Client: The target is bacterial leucyl/phenylalanyl-tRNA--protein transferase. The site spans strands, helices and loops, mixing hydrophobic and acidic residues.

Target sequence: MTIYKLDERIAFPYPEYAEEDGLLAVGGDLSMDRLLLAYENGIFPWYNEGEEILWWCPKERYIIRPDKVHISKTMKRIINSGEFKVTFNNDFYGVITSCKEIRENEEGTWITDDMRNAYLNLFNNGYASSVEVYKDEELVGGIYGVKIGKCFFGESMFSRVSNGSKMALIALCEKLEEEDFKFLDCQFHTEHLESMGGESINWNEFTGMLKY

Starting nanobody, numbered sequentially rather than by an antibody scheme: EVQLLESGGGEVQPGGSLRLSCAASGFTVSKVWMSWYRQAPGKQREWVSTITRRGLTLYAESVKGRFTISRDNAKNTLYLQMSSLRAEDTAVYYCAKLIPGSDNPNYYGKPSLYWGQGTLVTVKP

The two are predicted to dock like this:
Amino acid sequence: MTIYKLDERIAFPYPEYAEEDGLLAVGGDLSMDRLLLAYENGIFPWYNEGEEILWWCPKERYIIRPDKVHISKTMKRIINSGEFKVTFNNDFYGVITSCKEIRENEEGTWITDDMRNAYLNLFNNGYASSVEVYKDEELVGGIYGVKIGKCFFGESMFSRVSNGSKMALIALCEKLEEEDFKFLDCQFHTEHLESMGGESINWNEFTGMLKY
Amino acid sequence: EVQLLESGGGEVQPGGSLRLSCAASGFTVSKVWMSWYRQAPGKQREWVSTITRRGLTLYAESVKGRFTISRDNAKNTLYLQMSSLRAEDTAVYYCAKLIPGSDNPNYYGKPSLYWGQGTLVTVKP
């Protein structure tokens, strides 16, 4: 069986054709129109420097419902302490660059220069958002993602100090709940996201939430 | 208990050939994405080749036509057959396994890679 190879047309195979590991298609581009079509269908890019663009759509999706984010006693104490200052959309470039830098230092990077440029363009056009976490006026944590209607697709987060990314994730979920968003998409399961209140949902449930 | 053990590296003259092996344990190579990467001294790791779960092979432009990725499912081993080697192919070569979700708290729910120890290939000037 041959994987779907994209061309210049802004189109994807049906997401149900994704393989067991979530791989759907190869190629195409990172144009805003293609990225928006991808996210509208639950498809996201992930590839390493030098690879063709890989497009993913997991058959089981990991999400956090904004009102179900887990806030431990310790995190409640940290939030109330005023140790962190949180902003929204204040430094999208700083957040995505920090995510890129941490990955480059540890396992290579899927956040290439082309990816950063593409998502900055989404931000400048109102389709992406960031949360910034500051301690002593230093950017020490954050999360960014793509928003389509009332669905938010988390992309990456970082922490330079203990609890920086947890703070960002909690703040994001509170904002999403306030604005009546349906979910925070997390793509694949991790133990960390599970500890923060994540859950798996099947494809039919996920697509139902995307459309309605 | 996942392990990736690369071997087959060594010194070779320009134009020569080598076959790298990556013996895997703790999982089945035919059921996951497997890749080769390399890292020359002072440079970032760069992608070389991938074999998908269904056997589609992908190659970096710099090695296309000279390198062949394959696997032997009975031996649970990934291979990289390298030919027409050049000085710029000198690097430590790493076998990598795709992990759908990272266990690093700094990463979100994106895939990541599990790396082997690497094997050195030196192409003499």

Consultant: The structures and outcomes are computed, not measured, and may be mistaken. Each round changes the parent, the best design so far.

Client: What happens with leucine 98 to aspartate and tyrosine 108 to leucine, both in CDR3?

Consultant: Predicted affinity decreases sharply. The parent's Leu98 rests against target Trp46 and Trp56, while its Tyr108 fills a pocket including target Ile143, Met157 and Leu193. No reliable pose emerges, but burying a charge and removing the ring could both hurt.

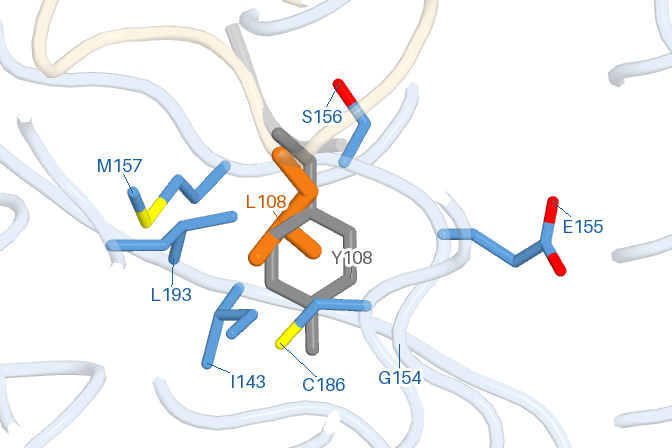
Tyrosine 108 to leucine near target Ile143 and Met157, with the old side chain gray, the new orange and target residues blue. These views use one predicted model apiece and draw its polar contacts as dashes; a bond that most other predictions lack is treated as absent in the text.

Client: And asparagine 104 to lysine with asparagine 106 to tryptophan?

Consultant: A large decrease in predicted affinity follows. These CDR3 asparagines hydrogen-bond to target Glu106 and the Ser159 backbone, respectively. The variant's placement is uncertain; larger side chains may disrupt those bonds.

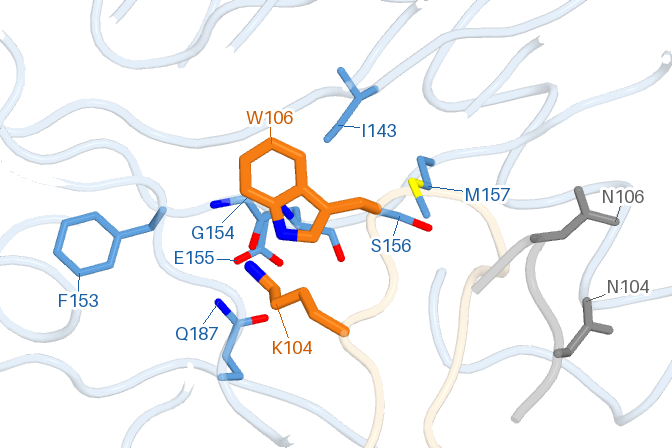
Asparagine 104 to lysine and asparagine 106 to tryptophan, overlaid on the parent's pose near target Glu155 and Met157.

Client: Proline 100 to aspartate and tyrosine 108 to aspartate?

Consultant: Predicted affinity decreases greatly, with no dependable pose. The parent's Pro100 lies against target Phe188. Aspartates probably suit neither that ring nor the pocket, which target Glu155 and Asp185 already border with negative charge.

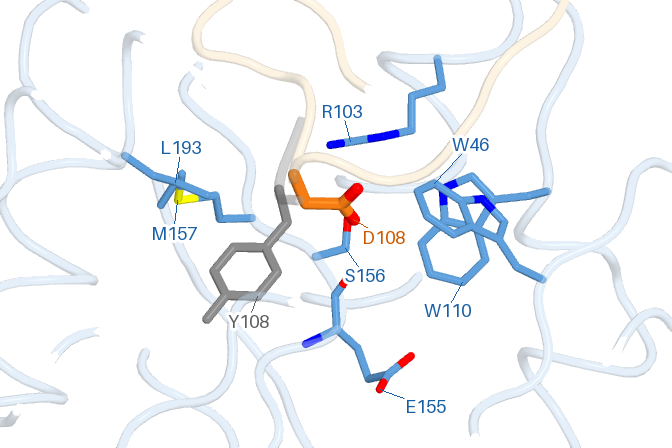
Tyrosine 108 to aspartate, with target Glu155, Met157 and Leu193.

Client: What about glycine 101 to valine with asparagine 106 to tryptophan?

Consultant: Again predicted affinity decreases steeply, and the pose is unresolved. CDR3's Gly101 only grazes target Phe188 through Thr190. The recurring tryptophan is suspect, though neither round isolates it.

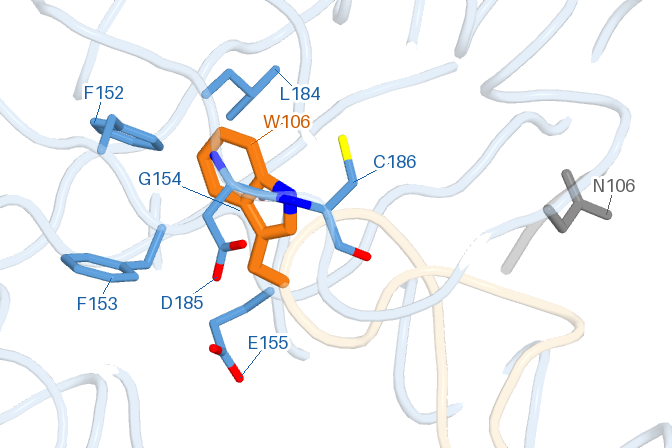
Asparagine 106 to tryptophan, overlaid on the parent's pose near target Phe153 and Leu184.

Client: Asparagine 104 to serine and serine 112 to glycine?

Consultant: Predicted affinity increases, and both changes enter the parent. Binder Ser104 gives up the hydrogen bond to target Glu106, and CDR3 position 112 still just brushes target Trp46. Neither explains the gain. A subtle resettling might: binder Thr52, Leu58 and Pro111 gain packing against target Leu23, Val26 and Trp56, respectively.

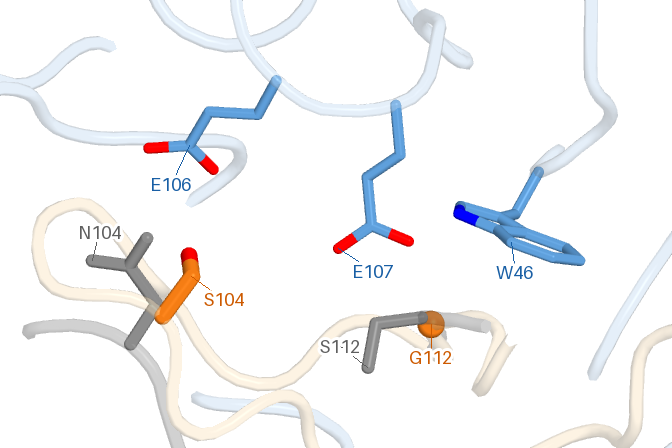
Asparagine 104 to serine and serine 112 to glycine, with target Trp46, Glu106 and Glu107.

Client: Tryptophan 33 to methionine, in CDR1, with asparagine 106 to leucine?

Consultant: This pair decreases predicted affinity markedly. Binder Met33 keeps contact with target Leu54 and adds Leu23. Binder Leu106 loses the bond to target Ser159 and meets the pocket's Ile143 and Met157 as the pose shifts. A hydrophobic residue here may pull the loop out of register.

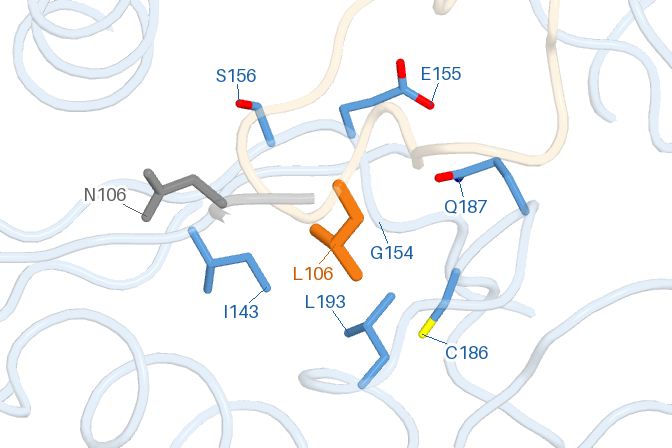
Asparagine 106 to leucine near target Ile143 and Cys186, with the parent overlaid on the new pose.

Client: Glycine 101 to tyrosine and lysine 110 to histidine?

Consultant: Predicted affinity decreases heavily, leaving no trustworthy pose. CDR3's Lys110 lies against target Phe44, Trp46 and Trp110, forming a salt bridge with target Glu155 and a hydrogen bond with Gln187. Histidine, shorter and mostly neutral, probably cannot do the same.

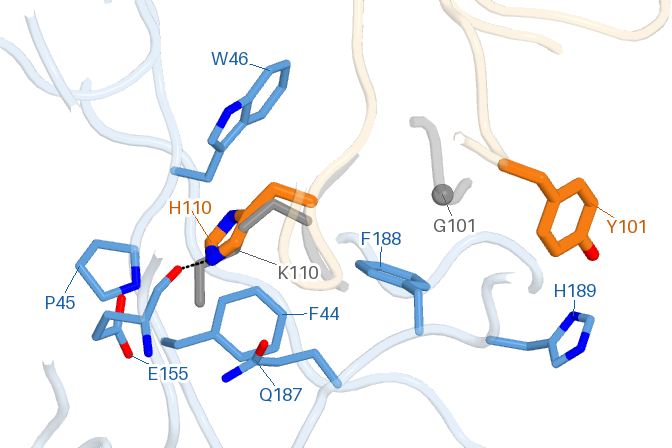
Glycine 101 to tyrosine and lysine 110 to histidine, with target Trp46, Glu155 and Phe188.

Client: How about serine 104 to asparagine and tyrosine 108 to lysine?

Consultant: There is a large decrease in predicted affinity, without a reliable pose. The starting binder accommodates Asn104, so lysine's charge in the largely hydrophobic pocket is the likelier cause.

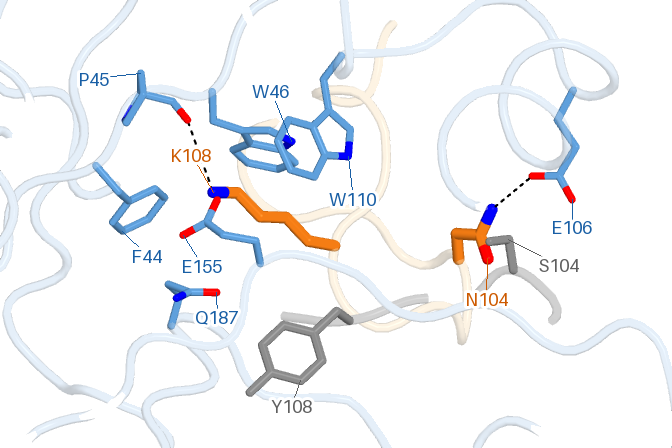
Serine 104 to asparagine and tyrosine 108 to lysine, with target Trp46, Glu106 and Glu155.

Client: Aspartate 103 to serine and leucine 113 to phenylalanine, both in CDR3?

Consultant: Predicted affinity decreases substantially. Binder position 103 still only skims target Glu191, and the phenylalanine keeps leucine's contact with target Trp46. Binder Pro111 loses its backbone hydrogen bond to that tryptophan, but the contacts hardly explain so large a drop.

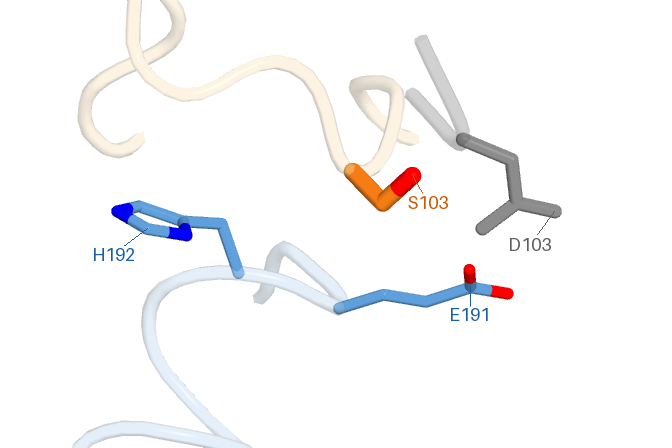
Aspartate 103 to serine near target Glu191 and His192, with the parent overlaid on the new pose.

Client: And aspartate 103 to threonine with leucine 113 to aspartate?

Consultant: Here too predicted affinity decreases sharply, and the placement is uncertain. Aspartate would replace a hydrophobic neighbour of target Trp46 with a charge, which may be costly.

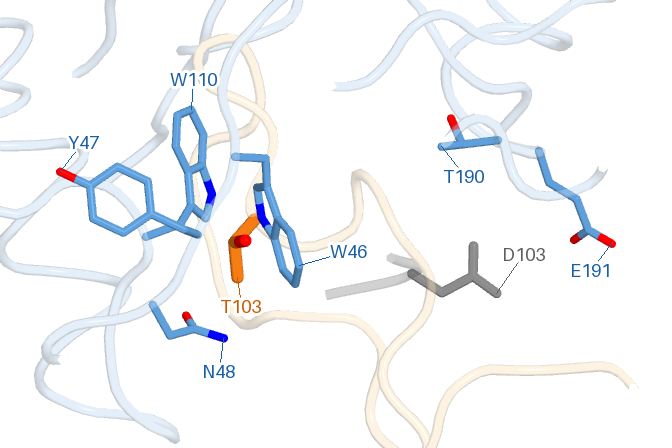
Aspartate 103 to threonine, overlaid on the parent's pose, with target Thr190 and Glu191.

Client: In CDR2, arginine 53 to asparagine and arginine 54 to asparagine?

Consultant: Together they greatly decrease predicted affinity. Binder position 53 loses its packing and salt bridge with target Glu20, while binder position 54 keeps target Met1 but loses Glu19. The asparagines seem to offer this acidic loop little in return.

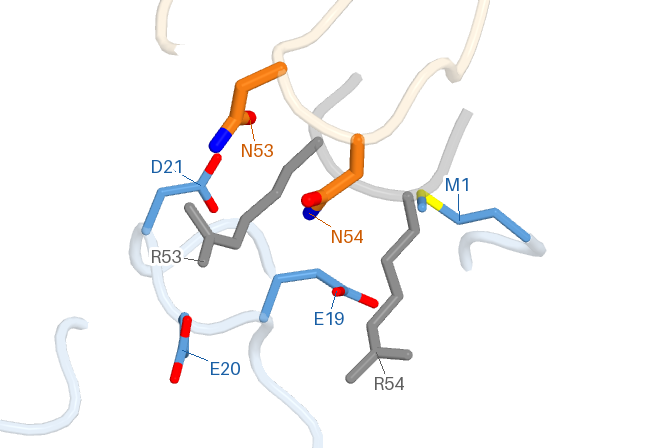
Arginine 53 to asparagine and arginine 54 to asparagine, with target Met1, Glu19 and Glu20.

Client: Arginine 54 to glycine and tyrosine 108 to phenylalanine?

Consultant: An increase in predicted affinity makes this the parent. Binder Gly54 trades arginine's packing for a backbone hydrogen bond to target Glu19. Binder Phe108 loses tyrosine's bond to the target Asp185 backbone but stays in the pocket, now touching target Leu169 and Leu184. A nonpolar ring plausibly suits those leucines, though either change could be responsible.

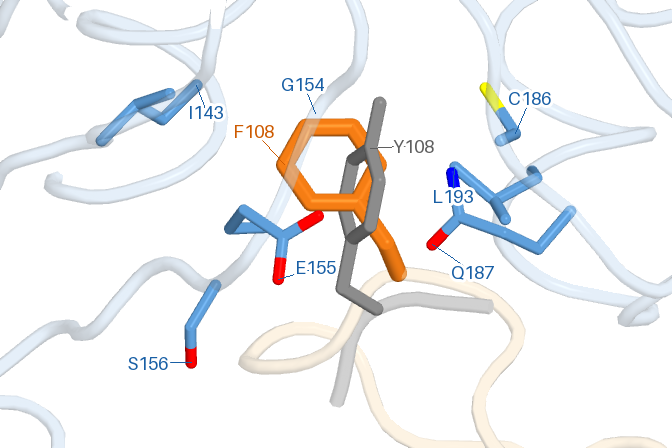
Tyrosine 108 to phenylalanine among target Ile143, Glu155 and Cys186.

Client: Leucine 98 to tyrosine with lysine 110 to valine?

Consultant: Predicted affinity decreases steeply. Binder Tyr98 adds a hydrogen bond to target Glu51, but binder Val110 touches only target Trp46. Losing lysine's bonds to target Glu155 and Gln187 probably outweighs the gain.

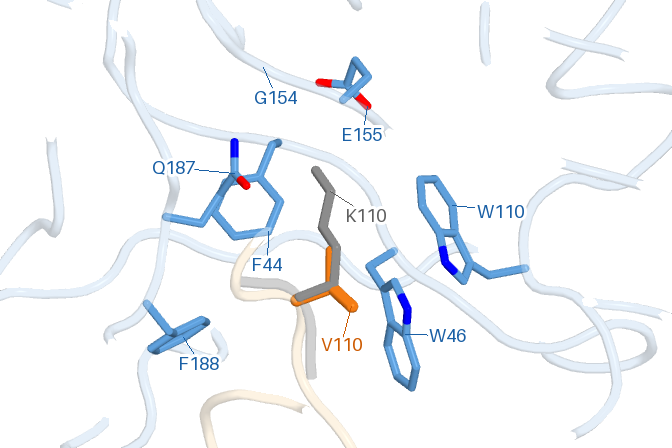
Lysine 110 to valine, with target Trp46, Glu155 and Gln187.

Client: Threonine 52 to glycine and glycine 109 to glutamate?

Consultant: The decrease in predicted affinity is large, and the pose unresolved. CDR2's Thr52 contacts target Leu23, while CDR3's Gly109 pairs its backbone with target Cys186 and Phe188. Glutamate may crowd that pairing, and glycine removes threonine's packing surface.

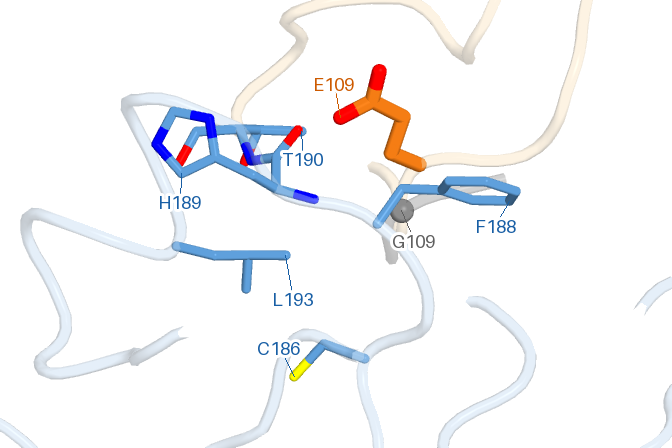
Glycine 109 to glutamate beside target Cys186 and Phe188.

Client: Tryptophan 33 to leucine and arginine 53 to isoleucine?

Consultant: Predicted affinity increases, and both changes are kept. Binder Leu33 exchanges target Leu54 for Trp56, and its backbone bonds to target Asp21. Binder Ile53 gives up the salt bridge but lies along target Glu19 through Asp21, its backbone bonding to Glu19. Close fit seems able to replace charge pairing here.

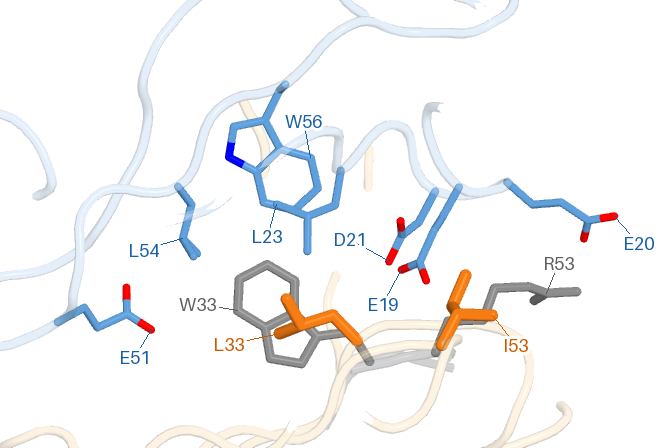
Tryptophan 33 to leucine and arginine 53 to isoleucine, with target Glu19, Asp21 and Trp56.

Client: Which design is best overall?

Consultant: This latest parent, carrying Leu33, Ile53, Gly54, Ser104, Phe108 and Gly112. Its modelled interface is confident, and its predicted affinity is far above the start's.

Its sequence: EVQLLESGGGEVQPGGSLRLSCAASGFTVSKVLMSWYRQAPGKQREWVSTITIGGLTLYAESVKGRFTISRDNAKNTLYLQMSSLRAEDTAVYYCAKLIPGSDSPNYFGKPGLYWGQGTLVTVKP

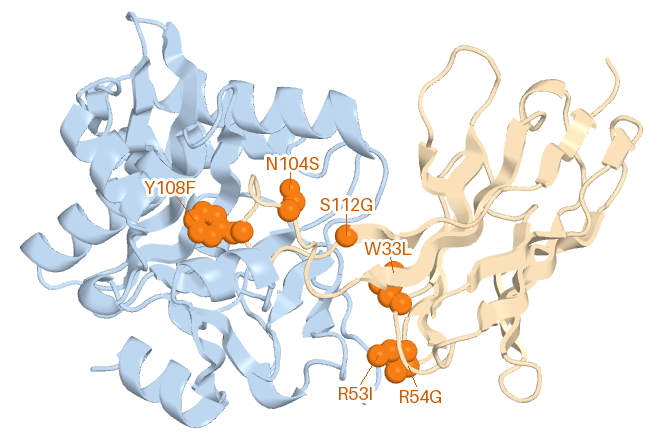
The final complex, with the target pale blue, the binder pale orange and side chains that differ from the start as orange spheres.

Client: So what does this target want?

Consultant: The predictions favor a binder anchored by CDR3: an aromatic ring at 108 in the pocket, glycine at 109 for backbone pairing, lysine at 110 reaching target Glu155, and asparagine at 106 bonding to the target backbone. Binder Leu98, Pro100 and Pro111 supply nonpolar cover for target Trp46, Trp56 and Phe188. At the target's acidic loop, they favor the backbone bonds and close fit of binder Leu33, Ile53 and Gly54.

They disfavor charge at binder position 108, aspartate beside the target's aromatic rings, bulky hydrophobic residues at binder position 106, and replacing binder Gly109 or Lys110. All changes come in pairs, so each single-position preference remains an inference.